# Reading a minibinder's interface with a chorismate mutase domain

The starting design is a 69-residue minibinder whose two helices, joined by a loop, lie against a helical face of the target, a chorismate mutase domain-containing protein from the Parcubacteria group. All structures and binding effects here are computed, not measured in a laboratory.

Target: MKTGKLNNLREKIDLLDAELLHVLAKRFAHVRDIRTIKKELGLAPLDTTRWQKVLETRLAEAEKLGLSPIFVKKMLELIHERSIEIEGH

Starting design: SEKERIEARIDRLKDKLERVDKRIQELFAEARADNTPEVKRKIARARKEWGRINQIVDKLLDKLDELNN

Here is the predicted structure of the unmutated complex.
Amino acid sequence: MKTGKLNNLREKIDLLDAELLHVLAKRFAHVRDIRTIKKELGLAPLDTTRWQKVLETRLAEAEKLGLSPIFVKKMLELIHERSIEIEGH
Amino acid sequence: SEKERIEARIDRLKDKLERVDKRIQELFAEARADNTPEVKRKIARARKEWGRINQIVDKLLDKLDELNN
């Protein structure tokens, strides 16, 4: 039945959301490790050159995956802002 | 030293995070094939455990930063 098919698809999305959140949590855990290293080396949180290269690379990959470039850019900017907050903590 | 004790504890907890992460990845793969209520419960428990340990590591990193200043 179509209602059962809808519920199955929603369960698939729920699982993907769980995987996405766990990937993000792991990513930010690594950013905390980077923070420690940067503090030991006296490095600032923001590396504009690296950020621009990361953004360029990820947007090219997003295009190959059929993702909206506007959406992906906003998503990456939010993740980047949080990473800078963590590194400045 | 206090710094060395904190670093050693962080290392042990990171090893545990890796083991729980491997468990979570295995559970995600199991769920992709058949996401039973039991598998969902196992995922929820494993994610909660990972999050708990990660929060402890986060606090220990803050303490380590305080000792370095």
């Amino acid at each position: 039945m179509k209602t059962g098919k809808l519920n199955n698809l929603r369960e698939k999305i729920d699982l993907l959301d769980a995987e996405l959140l766990h990937v993000l949590a792991k990513r930010f855990a690594h950013v905390r490790d980077i923070r420690t290293i940067k503090k030991e080396l006296g490095l600032a949180p923001l590396d504009t050159t690296r950020w621009q290269k990361v953004l360029e690379t990820r947007l090219a990959e997003a295009e190959k995956l059929g993702l909206s470039p506007i959406f992906v850019k906003k998503m990456l900017e939010l993740i980047h802002e949080r990473s800078i907050e963590i590194e400045g903590h | 030293s206090e710094k060395e004790r904190i670093e050693a504890r962080i290392d042990r907890l990171k090893d545990k995070l890796e083991r729980v992460d491997k468990r979570i990845q295995e559970l995600f793969a199991e769920a992709r094939a058949d996401n039973t209520p039991e598998v969902k419960r196992k995922i929820a428990r494993a994610r909660k455990e990972w999050g708990r340990i990660n929060q402890i590591v986060d606090k220990l990193l803050d303490k380590l930063d305080e000792l370095n200043n």

On the binder's first helix, F28 rests against target L15, A18, E19 and H22. From the second, W50 covers target H22, A25 and K26. Salt bridges surround them, including binder D21 to target K26, binder R32 to target E19, and binder D58, D62 and D65 to target R32, R35 and K39.

Each variant alters the working design, the best so far, and is compared with it.

## 1. N35L and R47L

True or false: N35L with R47L strengthens binding.

Prediction: True, binding improves. In the binder's loop, N35 has no steady partner, whereas leucine lies against target E11. On the second helix, position 47 moves from target A18 to H22. Binder N54 also gains a hydrogen bond to target R32, while F28 loses H22. Added nonpolar contact may explain the gain, though neither change is tested alone. Both are carried forward.

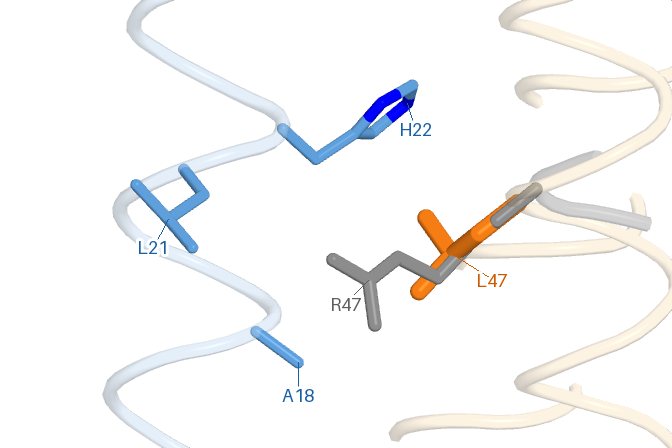
R47L near target A18, L21 and H22, with the old side chain gray, the new one orange and target residues blue. These views use one predicted model apiece and draw its polar contacts as dashes; only those that persist from model to model count as bonds in the text.

## 2. F28N and L47T

Is the effect of F28N with L47T on affinity enhancing, neutral or detrimental?

Prediction: Strongly detrimental. Smaller, polar side chains replace the ring against target L15, A18 and E19 and the leucine against H22. No reliable bound arrangement emerges, so lost nonpolar contact is only a likely cause. Neither change is kept.

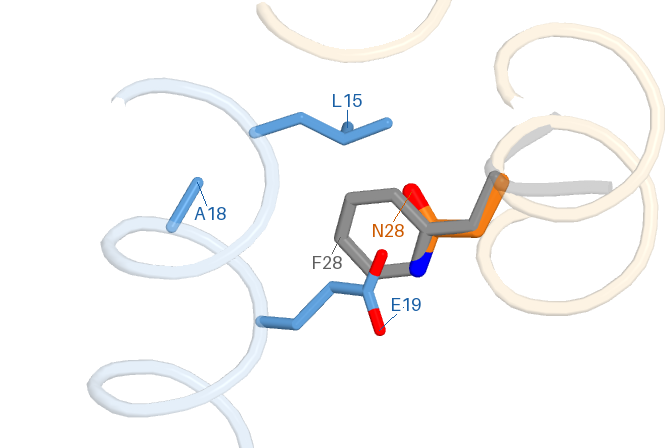
F28N with target L15, A18 and E19.

## 3. I24V

Which binds more tightly, the I24V variant or the working design?

Prediction: Neither; they look equivalent. On the first helix, isoleucine leans on target H22, while valine, one carbon smaller, only grazes it. That contact apparently contributes little. I24 stays.

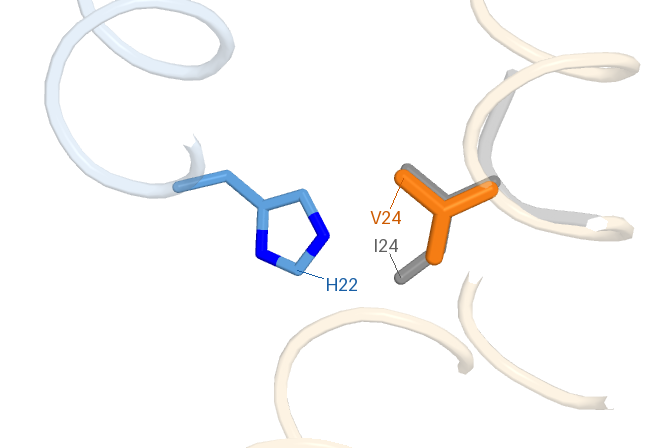
I24V beside target H22.

## 4. L61Q

Is the L61Q variant a better binder than the working design?

Prediction: Yes, it is better. Leucine on the second helix rests against target R32, whereas glutamine hydrogen-bonds to target D33. Binder D65 also gains a hydrogen bond to target T36, and its salt bridge with K39 becomes a simple contact. An amide seems to suit this charged patch better than a hydrocarbon. Q61 joins the working design.

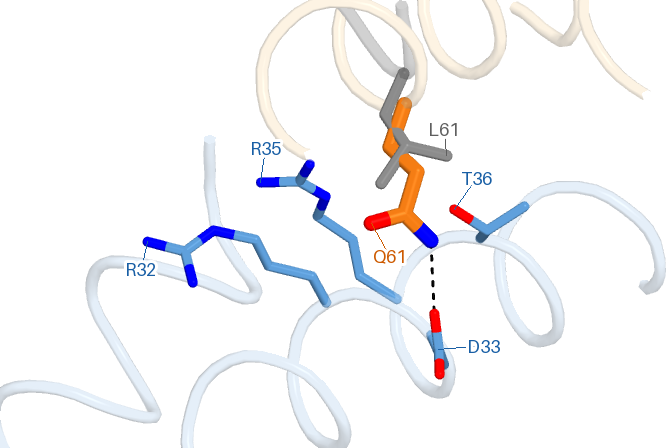
L61Q among target R32, D33, R35 and T36.

## 5. D21A, F28I and D58E

How does binding shift, if at all, with D21A, F28I and D58E?

Prediction: It shifts sharply downward. Alanine gives up D21's hydrogen bond to target H22 and salt bridge to K26. Isoleucine at 28 keeps target L15 and E19 but loses A18. E58 preserves the salt bridge to target R32, which makes the other changes likelier culprits. All are dropped.

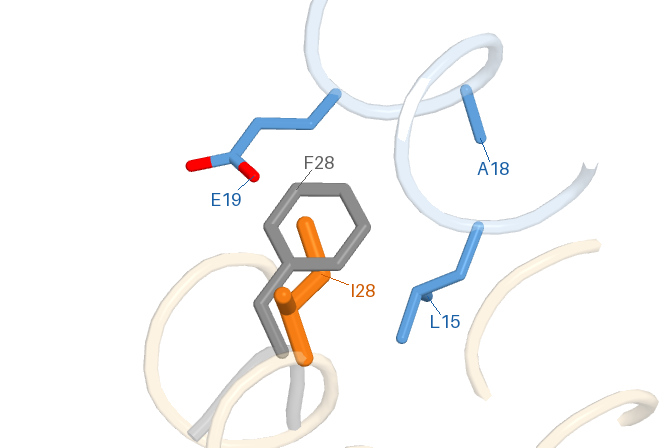
F28I with target L15, A18 and E19.

## 6. E2R, A31G and N68L

Up, down or flat: binding after E2R, A31G and N68L?

Prediction: Up. Near the binder's end, N68 only brushes target T36, K39 and E40, while leucine settles against E40, presumably along its carbon stem. Glycine at 31 loosens alanine's contact with target L15, and binder F28 regains target H22. Position 2 has no steady partner before or after. The credit cannot be divided, and all three are carried forward.

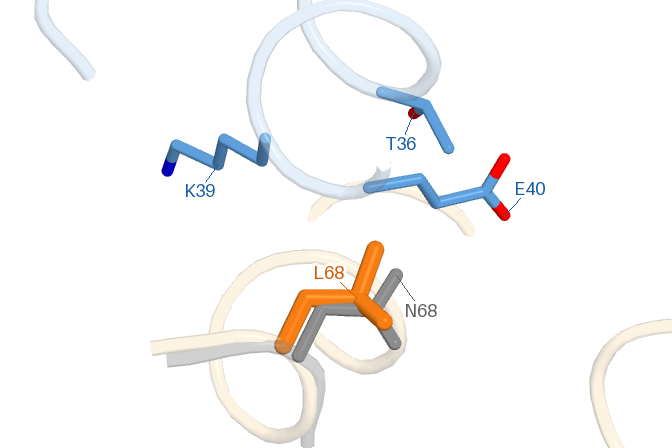
N68L near target T36, K39 and E40.

## 7. L35V and D58K

True or false: L35V with D58K strengthens binding.

Prediction: False; binding is essentially unchanged. Valine keeps the loop's contact with target E11. Lysine at 58 loses the salt bridge to target R32 but still lies against it, and binder Q61 now leans on that arginine too. The bridge may be dispensable, or its loss offset. The working design stands.

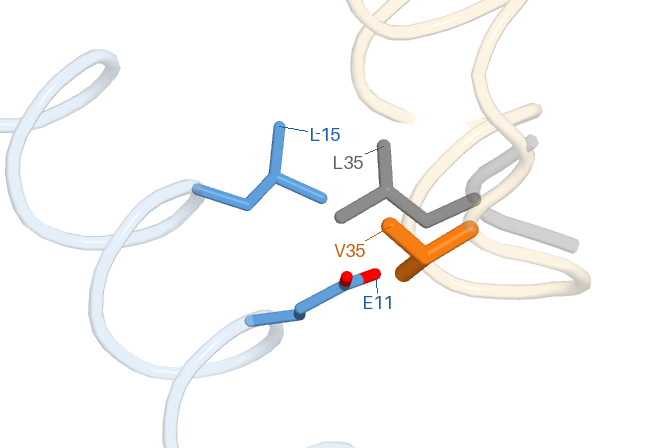
L35V near target E11 and L15.

## 8. F28I

Would you classify F28I alone as enhancing, neutral or detrimental to affinity?

Prediction: Strongly detrimental. Phenylalanine spans target L15, A18, E19 and H22, but isoleucine reaches only L15 and E19. Both are hydrophobic, so the ring's reach and flat shape probably matter. This change could by itself account for the drop in variant 5. F28 stays.

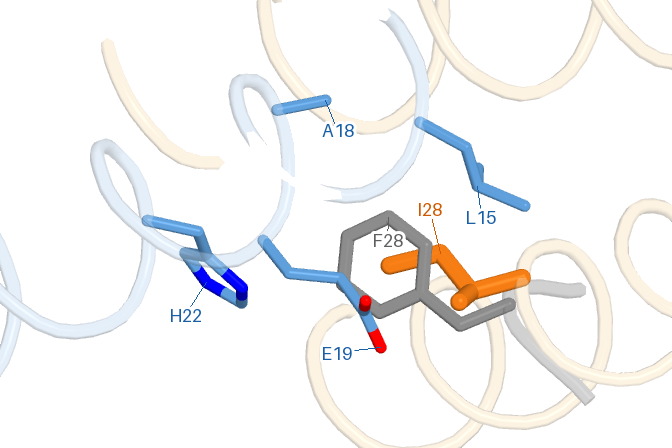
F28I against target L15, A18, E19 and H22.

## 9. E7Y, Q25Y and F28N

Which binds more tightly, the working design or the variant with E7Y, Q25Y and F28N?

Prediction: The working design does. Asparagine at 28 retains only target E19. Tyrosine at 25 loses glutamine's faint touch on target H22 and K26, and binder D21 loses K26. Tyrosine at 7 replaces a like-charge encounter with target E40 by a hydrogen bond, which may cushion the loss, though that is not tested separately. None is kept.

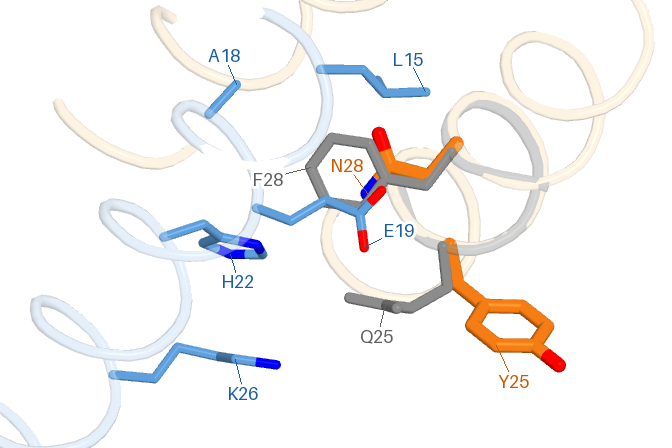
F28N and Q25Y with target L15, A18, E19, H22 and K26.

## 10. G31K

Does G31K make a better binder than the working design?

Prediction: No, a much poorer one. Glycine at the end of the first helix sits just within reach of target L15. With lysine, the binder finds no dependable placement. Since alanine and glycine both fit, a long, charged side chain may lack room beside that leucine. G31 stays.

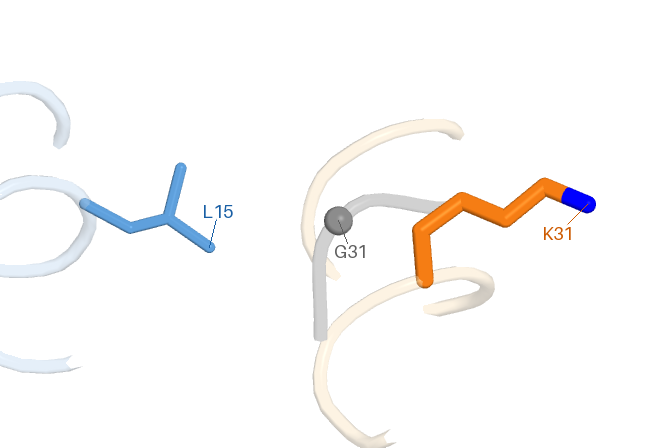
G31K beside target L15.

## 11. W50N

Which way, if any, does binding move with W50N?

Prediction: Far downward. Tryptophan's broad ring system covers target H22, A25 and K26, while asparagine scarcely reaches H22. A small amide probably cannot replace so much buried surface. W50 is retained.

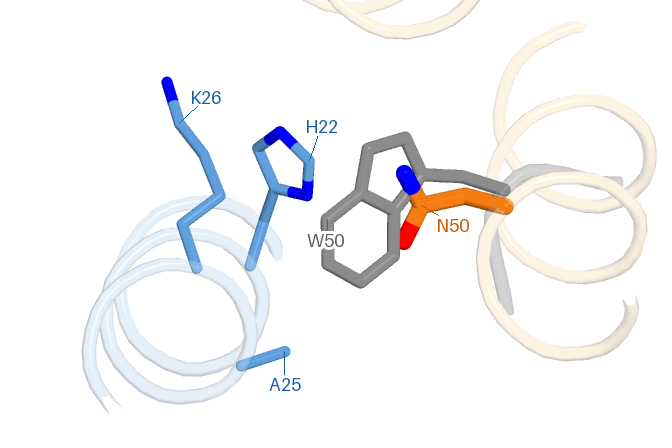
W50N with target H22, A25 and K26.

## 12. G31A, L35N and L68N

Binding after G31A, L35N and L68N: up, down or flat?

Prediction: Down. All three restore starting residues. Alanine regains target L15, but the asparagines only skim target E11 and E40, where the leucines sit snugly. Binder F28 also loses target H22. This supports the earlier changes as a group without singling one out. The working design stands.

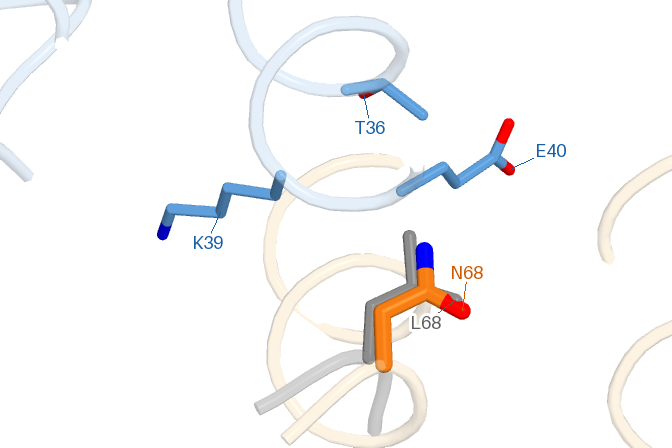
L68N near target T36, K39 and E40.

## 13. F28W, R32H and L68Q

True or false: F28W, R32H and L68Q together strengthen binding.

Prediction: False; binding gets much weaker. Tryptophan touches the same target residues as phenylalanine. Histidine at binder position 32 trades the salt bridge with target E19 for a hydrogen bond and lies against L15, L16 and E19. Glutamine at 68 largely lets go of target E40. The lost bridge, looser end or bulkier ring could each contribute, but the contacts do not settle which. All are dropped.

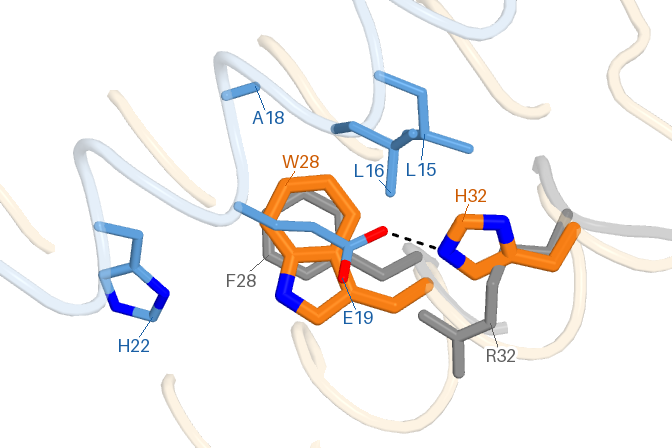
F28W and R32H with target L15, L16, A18, E19 and H22.

## 14. N54Q

Is N54Q enhancing, neutral or detrimental for affinity?

Prediction: Neutral. On the second helix, the longer amide loses asparagine's hydrogen bond to target R32 and only grazes A29. Binder D62 forms a salt bridge with that arginine, perhaps compensating. N54 stays.

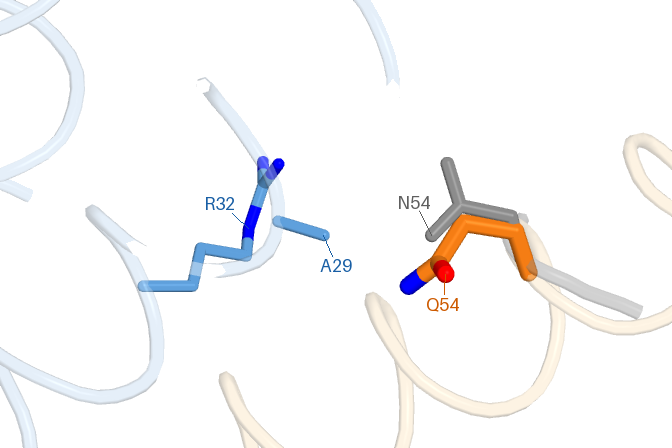
N54Q near target A29 and R32.

## 15. L47F

Between the L47F variant and the working design, which binds more tightly?

Prediction: The working design. Phenylalanine keeps leucine's contact with target H22 and adds A18, while binder L35 gains target L15. These added contacts do not explain the decline, though the ring may fit awkwardly so near F28. L47 stays.

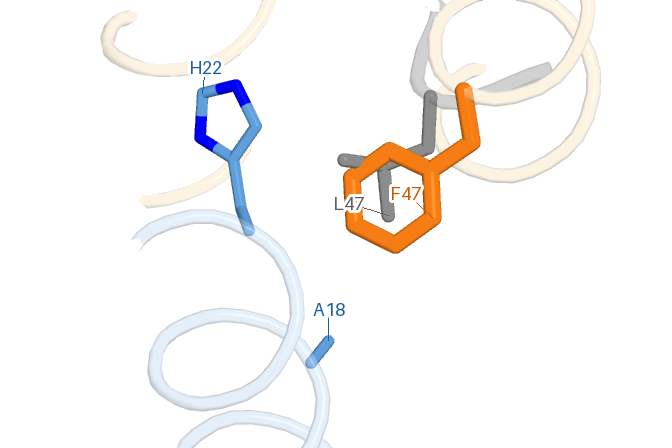
L47F with target A18 and H22.

## 16. F28W, W50S and D62N

Is the variant with F28W, W50S and D62N a better binder than the working design?

Prediction: No, it is far poorer, and its position on the target is uncertain. The changes enlarge the ring at 28, remove the ring at 50, and neutralize the aspartate that pairs with target R35 and touches H89. Given variant 11, losing W50 is a plausible cause, though not isolated here. None is kept.

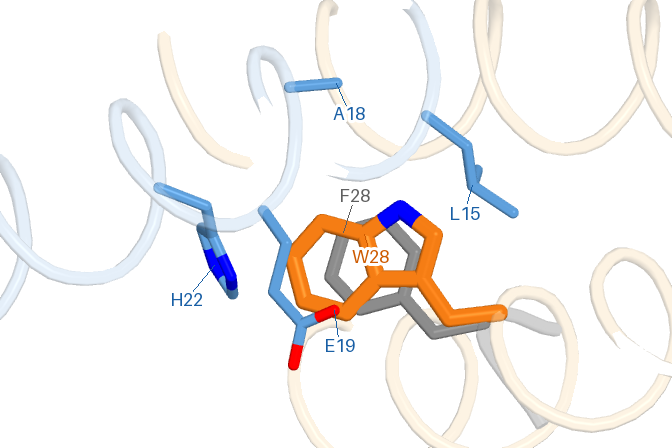
F28W with target L15, A18, E19 and H22.

## What this target wants from a binder

The best design overall is variant 6, carrying E2R, A31G, N35L, R47L, L61Q and N68L. It is predicted to bind far better than the start, with a confidently modelled interface.

Final design: SRKERIEARIDRLKDKLERVDKRIQELFAEGRADLTPEVKRKIARALKEWGRINQIVDKLQDKLDELLN

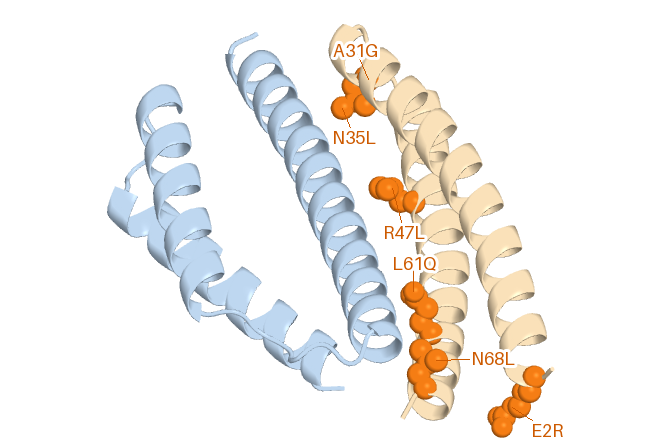
The whole final complex, with the target pale blue, the binder pale orange and side chains that differ from the start as orange spheres.

The predictions favor an aromatic center around target H22: binder F28 reaching across L15, A18 and E19, and W50 covering A25 and K26. Beside them, they prefer leucine to phenylalanine at 47 and a very small residue at 31. Aliphatic side chains at 35 and 68, against target E11 and E40, appear helpful, though only tested in combinations.

Along the charged stretch, the predictions favor glutamine at 61, hydrogen-bonding to target R32 and D33. The best design also keeps salt bridges from binder D21 to target K26, binder R32 to target E19, and binder D62 and D65 to target R35, although their individual worth is untested. Positions 24, 54 and 58 tolerate the substitutions tried.

The predictions argue against shrinking either aromatic anchor, placing lysine at 31, or adding bulk merely to touch more of the target.